Side-chain recognition between a minibinder and a minor capsid protein

The starting design is a 69-residue minibinder that has no settled position on its target, a minor capsid protein, of which the sequence here may be a single domain. All structures and binding effects described are a model's predictions, not measurements.

Target sequence: MAFAILRHSKRGALMNNLMIHSCTYEAPATSDRDGNKTYGAPVELQRVRVVMELATVRNNEGEAKNDVGTLYYTPFVSSPQIIPEELARVTWQGKTYTIRKVYPCYTQGGEVVHHYEAALV

Starting design: GGNRMSKKEVYEEMREPFKEEAKKMSREDFKELAKEVLGDQFMILGPKKPVTEEELDEFVELVLEDLYQ

Here is the predicted structure of the unmutated complex.
Amino acid sequence: MAFAILRHSKRGALMNNLMIHSCTYEAPATSDRDGNKTYGAPVELQRVRVVMELATVRNNEGEAKNDVGTLYYTPFVSSPQIIPEELARVTWQGKTYTIRKVYPCYTQGGEVVHHYEAALV
Amino acid sequence: GGNRMSKKEVYEEMREPFKEEAKKMSREDFKELAKEVLGDQFMILGPKKPVTEEELDEFVELVLEDLYQ
Repeated sequence: MAFAILRHSKRGALMNNLMIHSCTYEAPATSDRDGNKTYGAPVELQRVRVVMELATVRNNEGEAKNDVGTLYYTPFVSSPQIIPEELARVTWQGKTYTIRKVYPCYTQGGEVVHHYEAALV
Repeated sequence: GGNRMSKKEVYEEMREPFKEEAKKMSREDFKELAKEVLGDQFMILGPKKPVTEEELDEFVELVLEDLYQ
């Protein structure tokens, strides 16, 4: 038990070496009574990974023609705790993208999300 | 989805942090930690085809050989 708890802590810290990016996340826009659309308040995501796609790779199976990259978020190390949402806005390296689709990937046993893959357009 | 890393590419990004952690624990404790961390990393960023438990165990042995020379 004690070593397993310590190992879980070191596991998260070591994953920081691959989860090296920060980005701005804004929840999907909602409309007010007058029809004005407002995105959610900006949230600075820490310890995520953003991978941009080559044009030829963007046409591969499992991806839409116009996907330009993928945001990887894991509850184990990424902060703050959010659930990435379709149609949310993501700003990374001065460019703004929309999340087209979110793919949850589950741990063994199927009850806990290991990470999310969010397709960016 | 898009660009995935090979098992070797994942390990290369982890090599120096693993060296530092290996100094702080027994070889057997480090083996268990490395297996857990590489398993996570392969799932998130590694090869599109899932890495089997046997493949993971074999790769961890190569990591130990590399780090404990």

Each mutant is made from the running best, initially the starting design, and an edit is carried forward only where stated.

1. Relative to the running best, p.Met43Glu, in the binder's second helix, is predicted to disfavor complex formation. Neither the methionine nor the glutamate version can be placed reliably on the target, so no contacts are available to explain the difference.

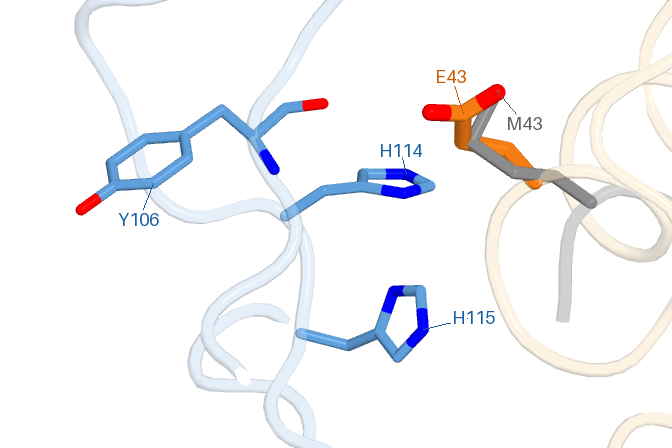
The p.Met43Glu edit, with the old side chain in gray, the new one in orange, and target Tyr106, His114 and His115 in blue. These views use one predicted model apiece and draw its polar contacts as dashes; the description keeps to bonds found in a majority of the models.

2. By the model's reckoning, the p.Met43Tyr mutant is a stronger binder than the running best. The complex now takes a definite shape. Binder Tyr43 rests against target Cys105, Tyr106, His114 and His115, hydrogen-bonds to the backbone of Tyr106, and uses its own backbone to bond with His115. A broad ring with a polar tip probably suits this site by offering both surface contact and a directional bond. The edit is carried forward.

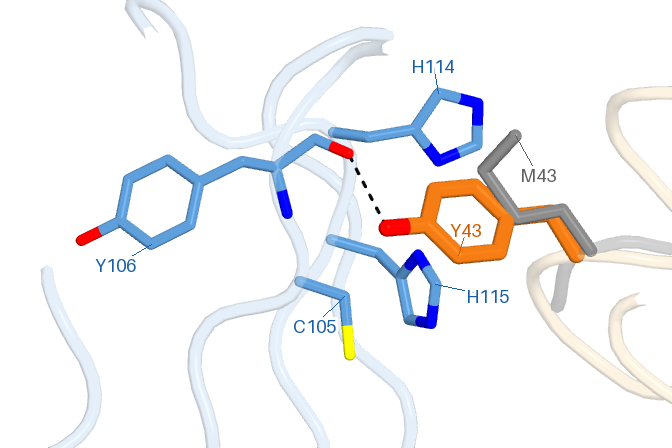
The p.Met43Tyr edit beside target Cys105, Tyr106, His114 and His115.

3. Mutant p.Arg4Asp, in the binder's N-terminal loop, is predicted to be affinity-lowering. Arginine forms a salt bridge with target Glu117, whereas aspartate brings a negative charge near target Glu53. Binder Lys48 also loses its salt bridge to Glu117. Two gains apparently fail to compensate: a backbone hydrogen bond from binder Gly2 to target Tyr72, and a salt bridge from binder Glu13 to target Arg49.

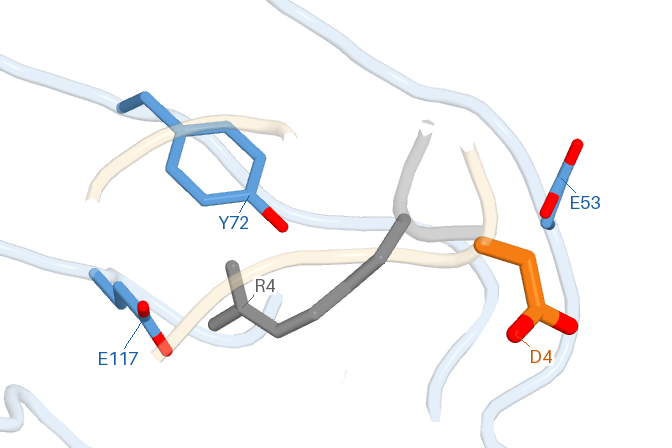
The p.Arg4Asp edit with target Glu53, Tyr72 and Glu117.

4. The prediction for p.Asp29Ala, in the second helix, is reduced affinity. Aspartate lies against target Phe3, while alanine keeps no lasting contact with the target. The shorter side chain presumably falls out of reach of the ring.

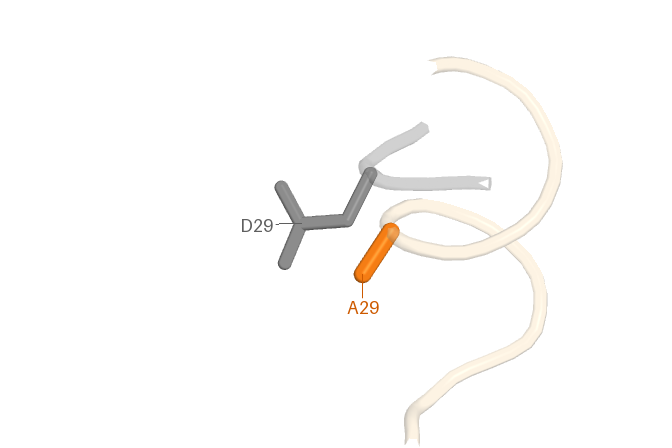
The p.Asp29Ala edit, with the old binder laid onto the new pose and no target residue near enough to draw.

5. When p.Leu45Lys is introduced into the second helix, predicted binding is greatly weakened. Leucine nestles among target Leu18, Arg49 and Tyr72, but the lysine mutant has no dependable placement. A likely cause is the cost of putting a positive charge against nonpolar surface and next to an arginine.

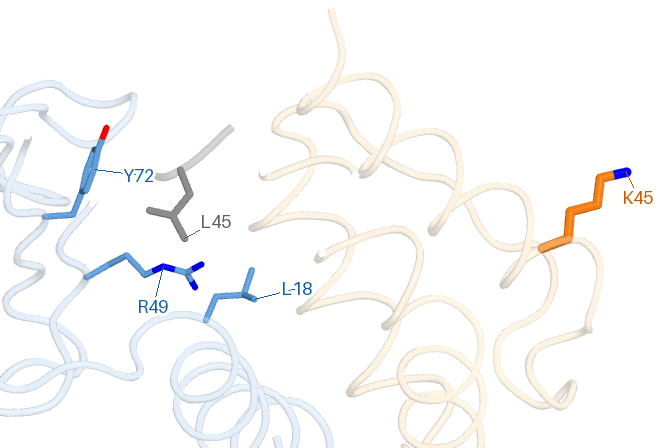
The p.Leu45Lys mutant laid onto the earlier design's pose, with target Leu18, Arg49 and Tyr72.

6. Relative to the running best, p.Leu45Ala seems in the model to strongly disfavor complex formation. The binder's position again becomes uncertain. Alanine adds no charge, so repulsion alone cannot account for both mutants at this position. The shared problem is probably the loss of leucine's branched hydrophobic bulk against target Leu18, Arg49 and Tyr72.

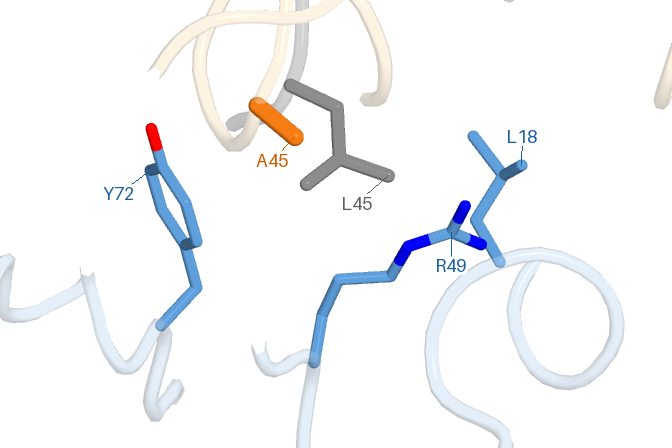
The p.Leu45Ala edit with target Leu18, Arg49 and Tyr72.

7. By the model's reckoning, p.Pro17Leu, in the first helix, gives a far weaker binder than the running best. Proline touches target Asn17, and with leucine no clear docking emerges. The larger side chain may fit poorly, or proline's constrained backbone may shape the helix in a useful way.

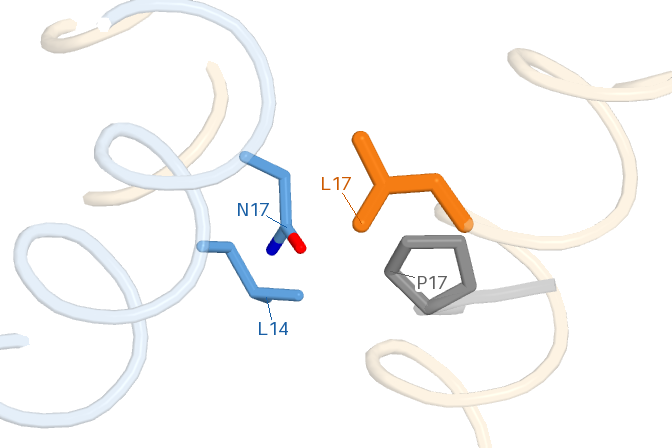
The p.Pro17Leu mutant overlaid on the earlier pose, with target Leu14 and Asn17.

8. Mutant p.Glu21Phe, also in the first helix, is computed to be sharply affinity-lowering. Glutamate pairs with target Lys10 and lies against target Leu14, whereas the mutant finds no well-defined seat. Phenylalanine could in principle cover a leucine but cannot form a salt bridge, which suggests that the charge pair matters.

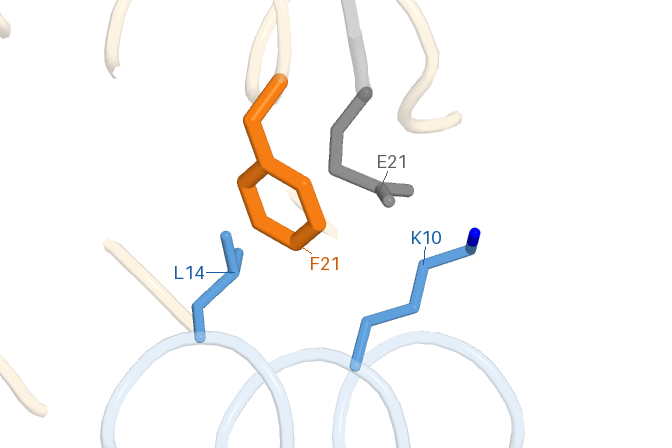
The p.Glu21Phe mutant laid onto the earlier pose, with target Lys10 and Leu14.

9. The prediction for p.Pro17Ser is a large loss of affinity. Proline's contact with target Asn17 again gives way to an unresolved complex. Since a small polar residue fails as a larger nonpolar one does, crowding is an incomplete explanation, and something particular to proline's ring or backbone geometry seems more likely.

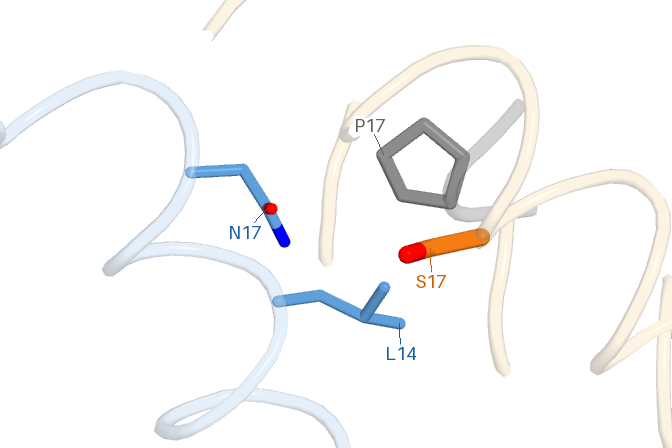
The p.Pro17Ser mutant superposed on the earlier pose, with target Leu14 and Asn17.

10. When p.Ile44Val is introduced into the second helix, modelled binding is weakened. Isoleucine fits against target Tyr72, Thr74, His114 and His115, while the valine mutant cannot be positioned with assurance. Valine keeps the branching but has one carbon fewer, so this site appears sensitive to how completely it is filled.

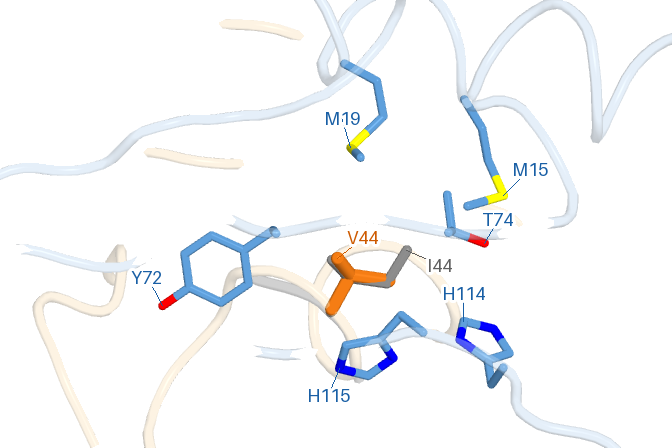
The p.Ile44Val edit among target Met15, Met19, Tyr72, Thr74, His114 and His115.

11. Relative to the running best, p.Tyr43Ser is expected to strongly disfavor complex formation. Without the ring that spans target Cys105, Tyr106, His114 and His115, the binder loses its defined orientation. Serine also carries a hydroxyl, so that group alone seems insufficient. With methionine and glutamate also faring worse here, tyrosine's flat surface and reach are the probable advantage.

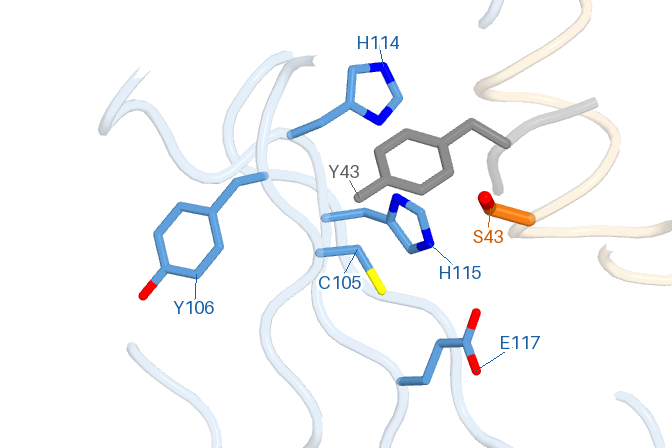
The p.Tyr43Ser edit with target Cys105, Tyr106, His114, His115 and Glu117.

12. By the model's reckoning, the first-helix mutant p.Phe18Ile is a much weaker binder than the running best. Phenylalanine leans on target Leu14, and isoleucine leaves the arrangement of the partners in doubt. Both are hydrophobic, so the ring's size or shape probably matters, whether at the interface or within the binder's own fold.

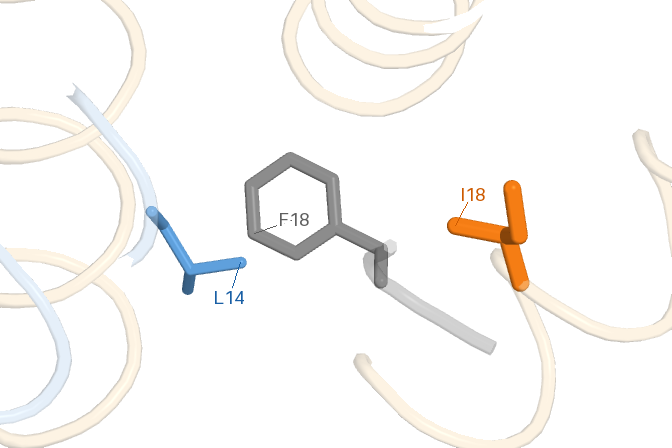
The p.Phe18Ile mutant laid onto the earlier pose, with target Leu14.

13. Mutant p.Val10Ile, in the first helix, is predicted to be affinity-enhancing. Valine only grazes target Leu18, whereas isoleucine sits firmly against it. The extra carbon plausibly closes a gap between nonpolar surfaces. The edit joins Tyr43 in the running best.

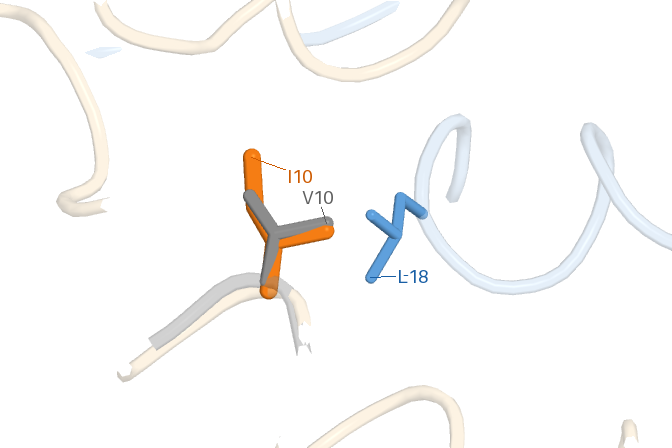
The p.Val10Ile edit beside target Leu18.

14. The prediction for p.Glu32Thr, in the second helix, is greatly reduced affinity. Glutamate has no persistent target partner in the running best, and the mutant has no reliable placement, so these contacts do not explain the result. Threonine's lower helix propensity or the loss of negative charge may contribute.

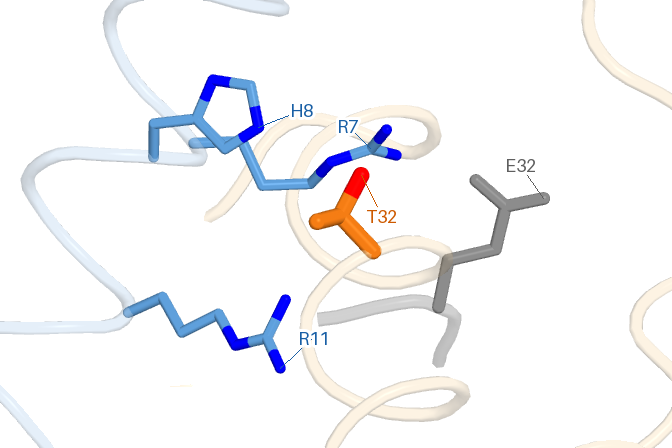
The p.Glu32Thr mutant overlaid on the earlier pose, with target Arg7, His8 and Arg11.

15. When p.Arg4Tyr is introduced into the running best, computed binding is greatly weakened. Tyrosine cannot reproduce the loop's salt bridge to target Glu117, and the model no longer settles on a bound arrangement. Both an acidic and an aromatic replacement fall short, pointing to a preference for positive charge here.

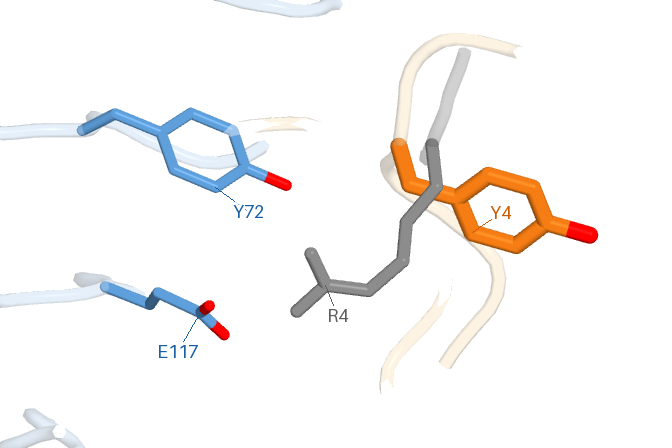
The p.Arg4Tyr edit with target Tyr72 and Glu117.

16. Relative to the running best, p.Gln41Leu, in the second helix, is predicted to strongly favor complex formation. Glutamine contacts target Leu18, while leucine engages both Leu18 and Met15. Replacing an amide with a hydrocarbon probably suits this nonpolar patch. The gain comes despite losses elsewhere: binder Tyr43 gives up its backbone hydrogen bond to target His115, and binder Lys48 loses both a hydrogen bond to His115 and its salt bridge to target Glu117. The edit is kept.

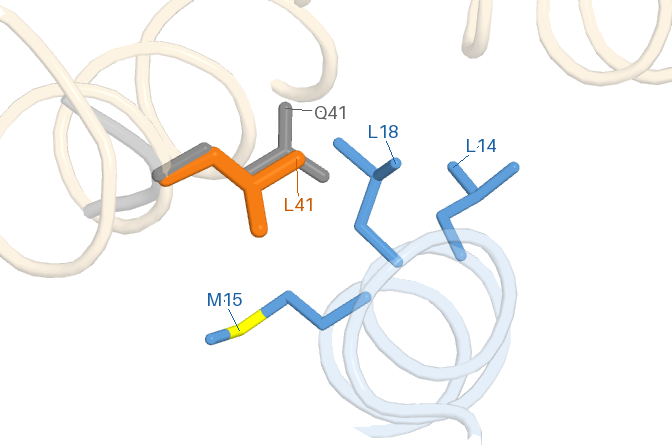
The p.Gln41Leu edit with target Leu14, Met15 and Leu18.

The best design overall combines p.Val10Ile, p.Gln41Leu and p.Met43Tyr. It is predicted to bind far better than the starting design, through a well-defined interface.

Final design: GGNRMSKKEIYEEMREPFKEEAKKMSREDFKELAKEVLGDLFYILGPKKPVTEEELDEFVELVLEDLYQ

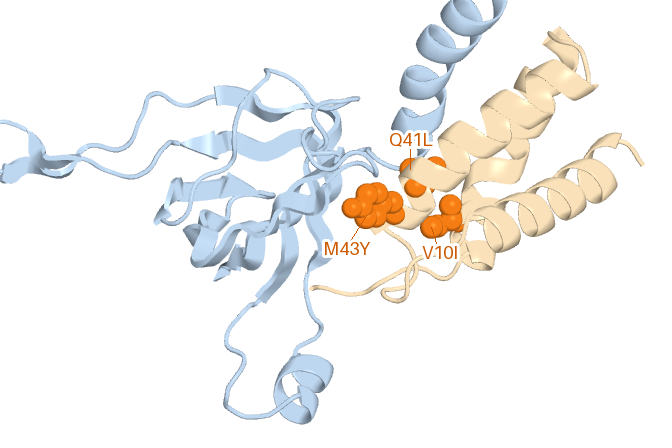
The whole final complex, with the target in pale blue, the binder in pale orange, and side chains that differ from the start as orange spheres.

The predictions favor a binder that covers the target's helical patch of Leu14, Met15 and Leu18 with well-fitted nonpolar side chains: isoleucine at binder position 10, phenylalanine at 18, and leucine at 41 and 45. Binder Met14, Leu33 and Val37 also touch this patch, though their roles are untested. Near target His114 and His115, the preferred binder residues are isoleucine at 44 and tyrosine at 43, the latter hydrogen-bonded to the backbone of target Tyr106.

Around these contacts, the predictions favor complementary charges, with binder Arg4 facing target Glu117 and binder Glu21 facing target Lys10. In the final complex, binder Glu32 and Glu36 also pair with target Arg7, and binder Asp40 with target Arg11, although only Glu32 of these three is tested. Binder Pro17 and Asp29 are worth retaining against target Asn17 and Phe3, respectively.

The model argues against shrinking the side chains at binder positions 43 to 45, placing lysine at 45 or glutamate at 43, and removing the charges at 4, 21 or 32. Added hydrophobicity is no general remedy: it is predicted to help where a side chain of suitable shape meets nonpolar target surface without displacing that position's salt bridge.